# Mutating a minibinder against a DeoR family regulator

The target is a bacterial DeoR family transcriptional regulator, possibly a single domain of it.

Target sequence: MVTNDFEITQLLIDASQCGVIHTGGTLCRENRSCVGESAARTLRHLAIDTAFISASGWDSRGIFTPDENKVTVKETVSQVSARSILLCDSSKYNQVATFMALPLTRFTTIITDRHLSDAAASHIARHACEVLRAG

Starting binder: KKIAFDDDNDKKLKKAAMQGILEILLNGSSDVDEQIKAFVEGFKLMNSNDKELDKAIEELKKLV

All structures and changes in binding described here were computed, not measured.

## F5W and V40I

With F5W and V40I built in, the binder was predicted to be a looser partner. In the binder's strand, F5 had rested against target M1, I8 and F52 and hydrogen-bonded to the backbone of V2. Tryptophan kept F52 but turned toward S54 and L87, losing that backbone pairing, perhaps because of its bulk. In the binder's second helix, I40 traded target I111 and A134 for L132. Either mutation could have been responsible.

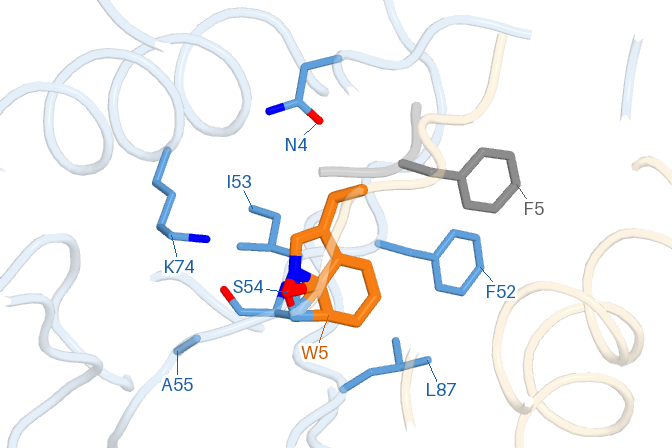
F5W near target F52, S54 and L87, with the old side chain gray, the new one orange and target residues blue. In every panel, a dashed line is a polar contact in that particular model; some don't hold up in repeat predictions, and the text doesn't count them.

## M18F and L25Y

M18F and L25Y, both in the binder's first helix, were together unfavorable for predicted binding. F18 added target E7 and I8 to methionine's contact with L11, while Y25 gave up target M1 and hydrogen-bonded to the backbone of Q17. Elsewhere, the salt bridge from binder D10 to target K92 disappeared. The larger rings may have unsettled the fit.

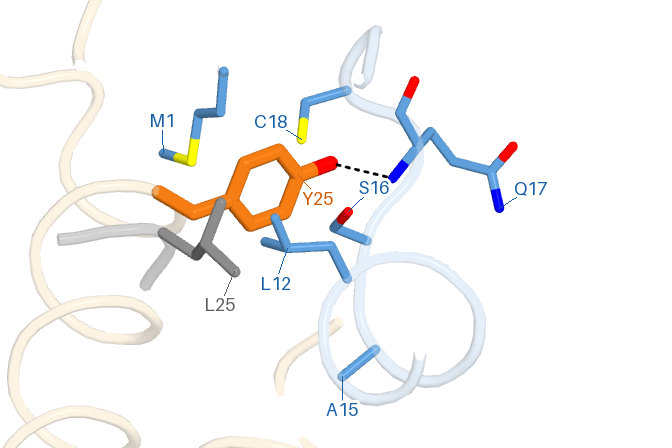
L25Y beside target M1, S16, Q17 and C18.

## K2Q and F39M

The variant with K2Q and F39M brought a predicted gain in affinity and became the running best. Q2 preserved the strand's backbone bonds to target D49 and T50 and added a hydrogen bond to the backbone of M1. In the second helix, M39 retained target F52 and L87 and also reached I111. A flexible methionine may suit that hydrophobic strand surface better than a ring, although the two mutations were not tested separately.

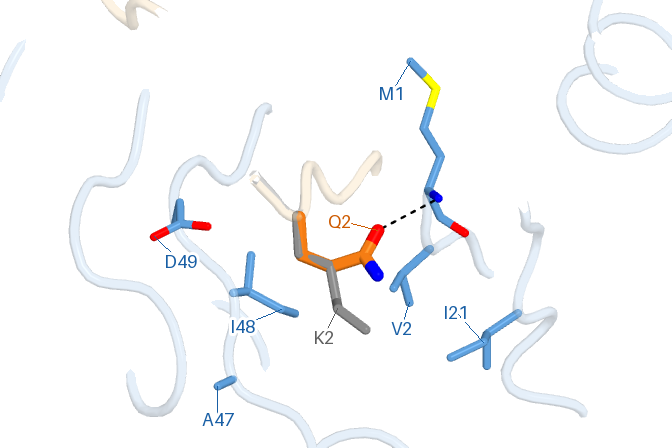
K2Q among target M1, V2, I48 and D49.

## F5Y and L22K

Given F5Y and L22K, the binder was expected to hold the target less tightly than the running best did. Y5 lost the backbone bonds to target V2 and T3 and only grazed N4, F52 and S54. In the first helix, L22 had leaned on target L11, whereas lysine found no lasting partner. Both mutations put polar groups into nonpolar surroundings, a plausible cost.

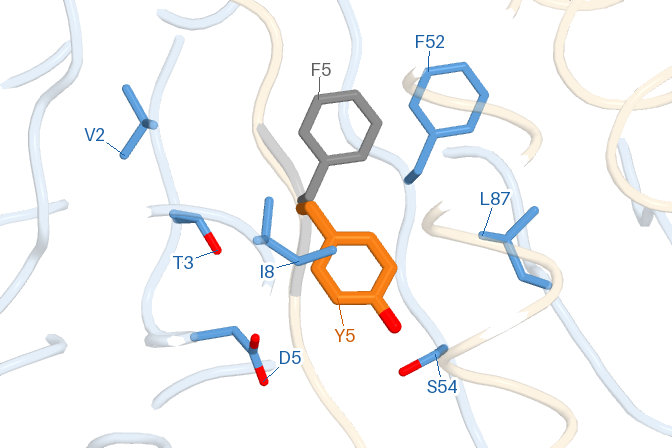
F5Y with target V2, T3, F52 and S54.

## Q2Y, D8Y and M39Y

Combining Q2Y, D8Y and M39Y was unfavorable for modelled binding. Y2 lost its backbone pairing with target T50, and Y39 no longer reached I111. In the loop after the binder's strand, D8 had formed salt bridges with target K70 and K74; tyrosine abandoned them and lay against I8, S54 and L87. Each loss could have contributed.

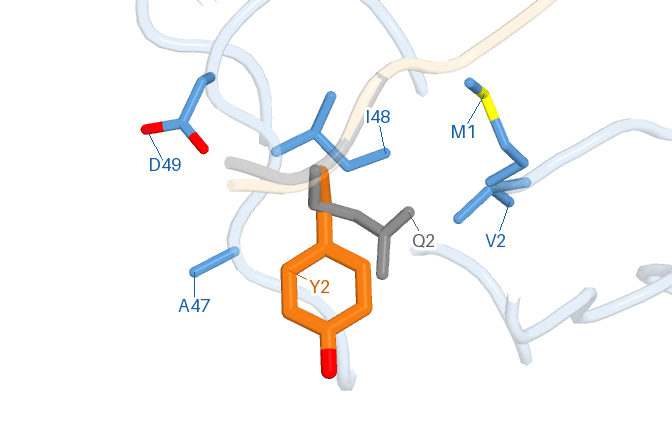
Q2Y next to target V2, I48 and D49.

## K44V

K44V left predicted affinity about level and was not kept. This position in the second helix faced the target's C-terminus, where lysine had touched A134 and G135 and valine touched only A134. Neither the length nor the charge seemed to matter much.

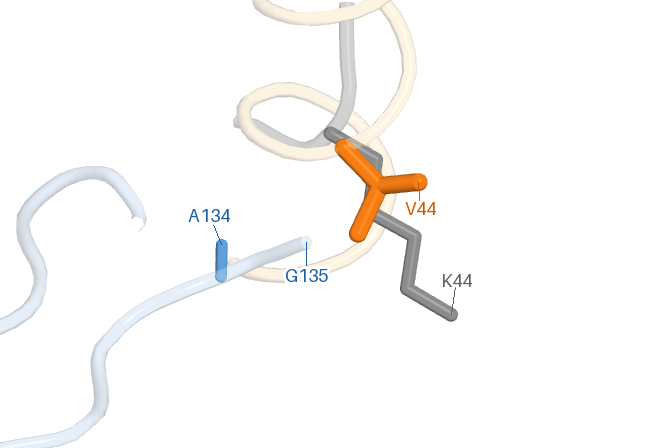
K44V opposite target A134 and G135.

## L22F

With L22F alone, the target was predicted to find the binder a looser partner. The ring settled on target A15 instead of L11, and binder K61 also lost L11. Like lysine earlier, phenylalanine failed to maintain leucine's contact, suggesting that an aliphatic fit against this target helix mattered.

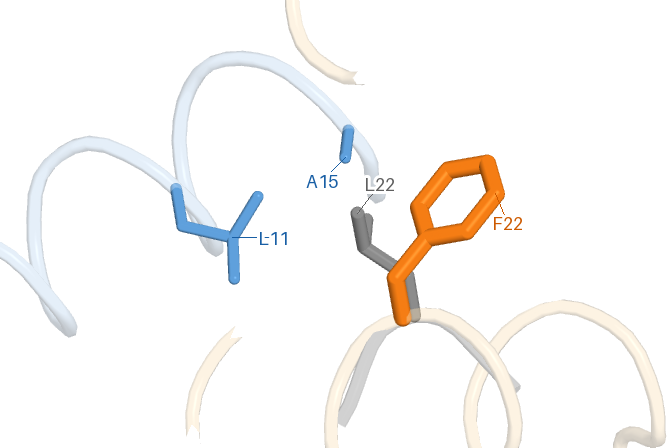
L22F with target L11 and A15.

## V64L

V64L was essentially neutral for predicted binding and was set aside. The binder's last residue only brushed target A15, whether it was valine or leucine.

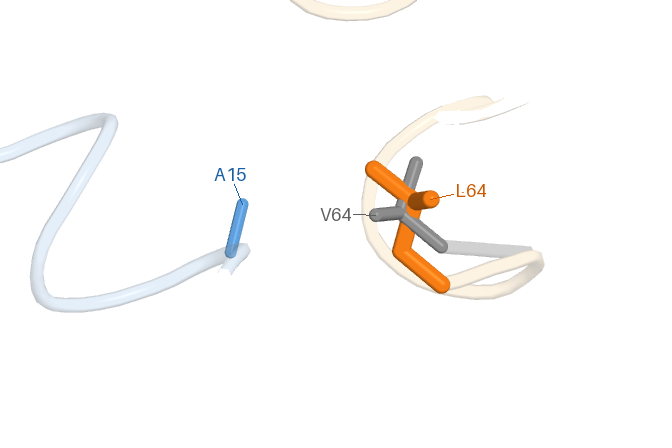
V64L near target A15.

## I21V

I21V gave roughly the same computed affinity, so isoleucine stayed. In the first helix, the shorter valine kept target L11 and exchanged I8 for L12, apparently an even trade between hydrophobic neighbors.

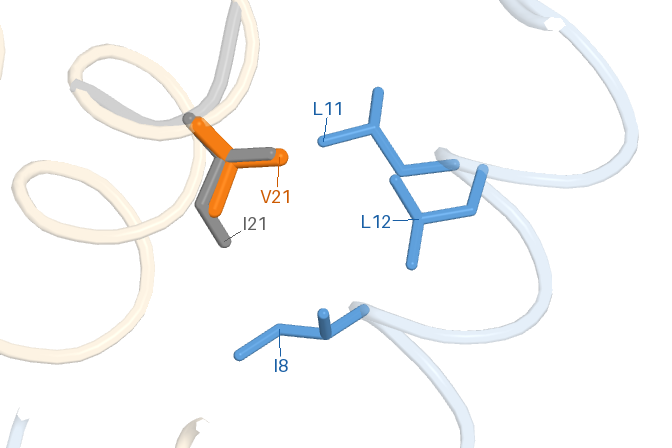
I21V facing target I8, L11 and L12.

## D6I

Introducing D6I made the binder a tighter partner in the prediction, and this variant became the running best. At the end of the binder's strand, aspartate had formed a salt bridge with target K74. Isoleucine surrendered it, kept the backbone pairing with F52 and S54, and nestled against N4 and the helical V73 and V77. Covering those valines was probably worth more than the ion pair, and β-branched residues also suit strands.

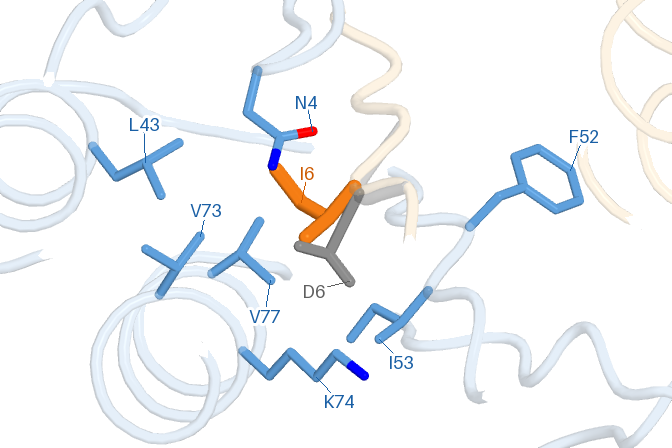
D6I among target N4, V73, K74 and V77.

## Q2M, F5L and D7S

Q2M, F5L and D7S were jointly favorable for predicted binding and were all carried into the running best. M2 lay against target M1, V2 and I48, while L5 fitted against I8 and F52, and both preserved their backbone bonds. In the following loop, D7 had sat close to the like-charged target D5, to which serine instead made a hydrogen bond. Relieving that repulsion is an attractive explanation, but no variant isolated it.

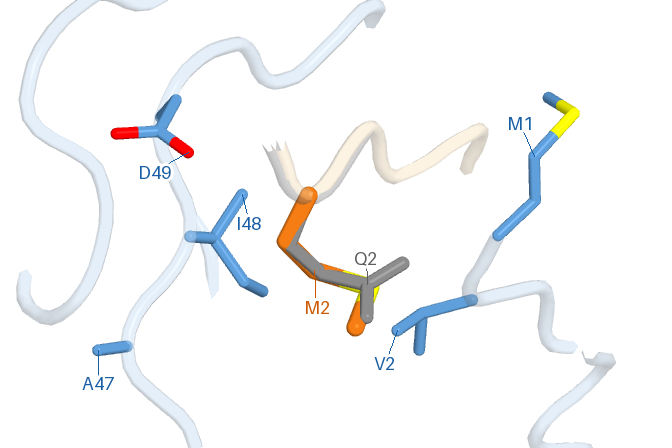
Q2M alongside target M1, V2 and I48.

## A4V

A4V produced a predicted loss of affinity. Alanine had tucked against target I48 and A51 while pairing with T50 and F52. Valine took up the contacts previously made by binder L5, namely target V2, T3, I8 and F52, and binder K1 inherited M2's bonds to D49 and T50. The strand had apparently slipped by one residue, probably because alanine's site had no room for a branched side chain.

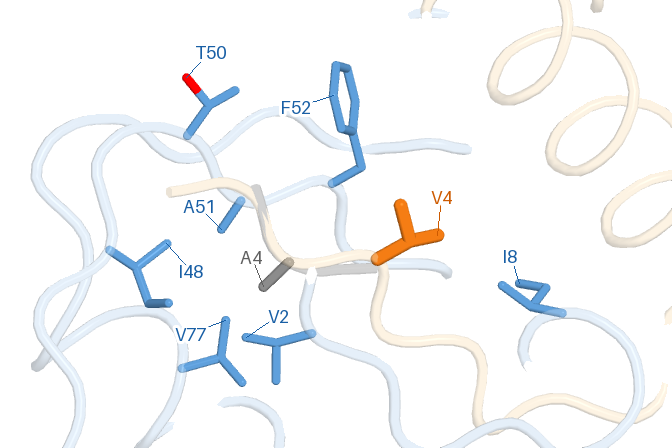
A4V with target V2, I8, I48, A51 and F52.

## I6A and D8L

Carrying I6A and D8L, the binder was expected to bind more loosely. A6 still touched target V77 but no longer N4 or V73. L8 moved to target I8, forfeiting the salt bridges with K70 and K74, and binder S7 lost its hydrogen bonds to D5 and N31. Both reduced hydrophobic cover and lost charge pairing could have contributed.

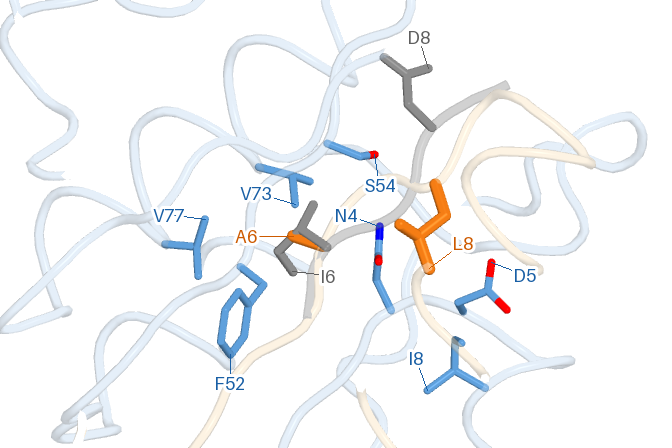
I6A and D8L near target I8, S54, V73 and V77.

## D8E, L22F and I36D

Together, D8E, L22F and I36D were unfavorable for computed binding. E8 kept the salt bridges to target K70 and K74, and F22 again left L11 for A15. In the second helix, D36 exchanged isoleucine's contacts with target I85 and T109 for a salt bridge to R83. L22F had already lowered predicted affinity alone, so any further cost from I36D remained uncertain.

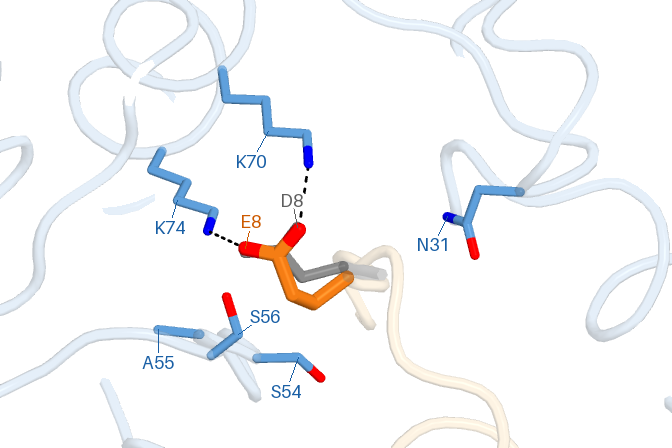
D8E near target S54, S56, K70 and K74.

## D8E

By itself, D8E left predicted affinity about unchanged and was not adopted. Glutamate maintained the contacts with target S54 and A55 and the salt bridges to K70 and K74. Charge seemed more important than length here, which pointed to the other mutations as the source of the previous variant's loss.

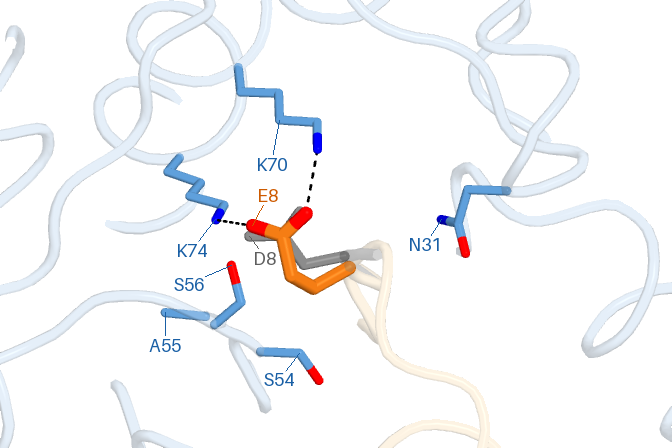
D8E with target A55, K70 and K74.

## V64W

With V64W, the binder was predicted to be a weaker partner. Valine had only skimmed target A15, and tryptophan made no consistent contact; binder N47 also lost target D113. These small changes did not clearly explain the result.

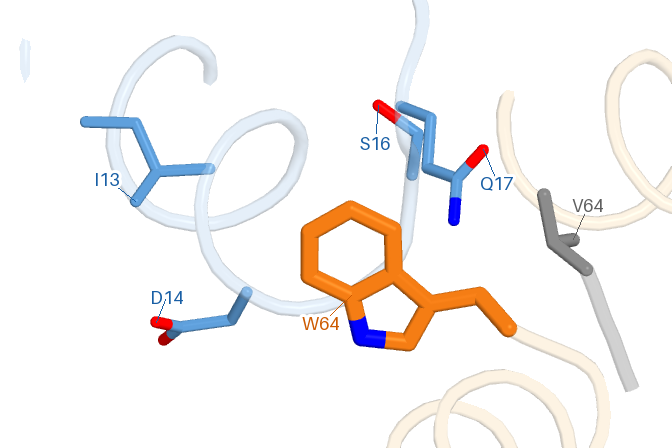
V64W near target D14 and S16, with the old binder overlaid on the new pose.

## The final design and what the target wants

The best design overall came from the Q2M, F5L and D7S variant and differed from the start by K2M, F5L, D6I, D7S and F39M. Its predicted binding was far better than the starting design's, and its interface was modelled with confidence.

Final binder: KMIALISDNDKKLKKAAMQGILEILLNGSSDVDEQIKAMVEGFKLMNSNDKELDKAIEELKKLV

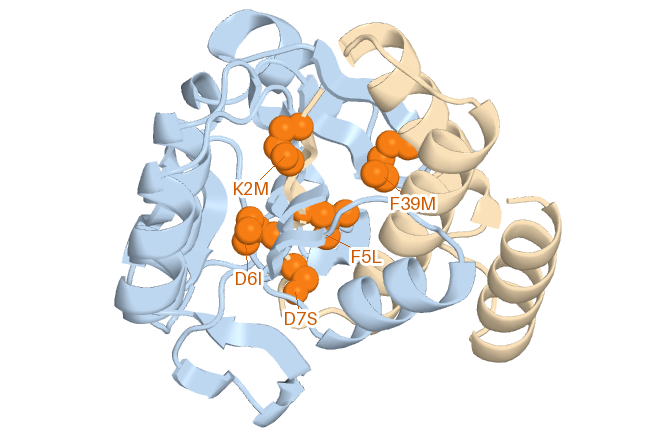
The final complex, with the target pale blue, the binder pale orange and side chains that differ from the start as orange spheres.

The predictions favored a binder strand, positions 2 to 6, paired with the target backbone at V2 on one side and from D49 to S54 on the other. The clearest preferences were for small alanine at 4 and isoleucine at 6, against target V73 and V77. Methionine at 2, leucine at 5 and a neutral hydrogen-bonding residue at 7 were favored as a group. At 8, either acidic residue could engage target K70 and K74.

The helices supplied hydrophobic cover. Leucine was preferred at binder 22, against target L11, while 21 accepted isoleucine or valine. Binder I36, M39, V40 and F43 covered the surface around target I85, L87 and I111, though their individual contributions were not isolated.

The predictions argued against valine at 4, phenylalanine at 22 and tryptophan at 64. Less certainly, because other mutations accompanied them, they discouraged tryptophan or tyrosine at 5, loss of the charge at 8, and charged residues on the hydrophobic helix faces.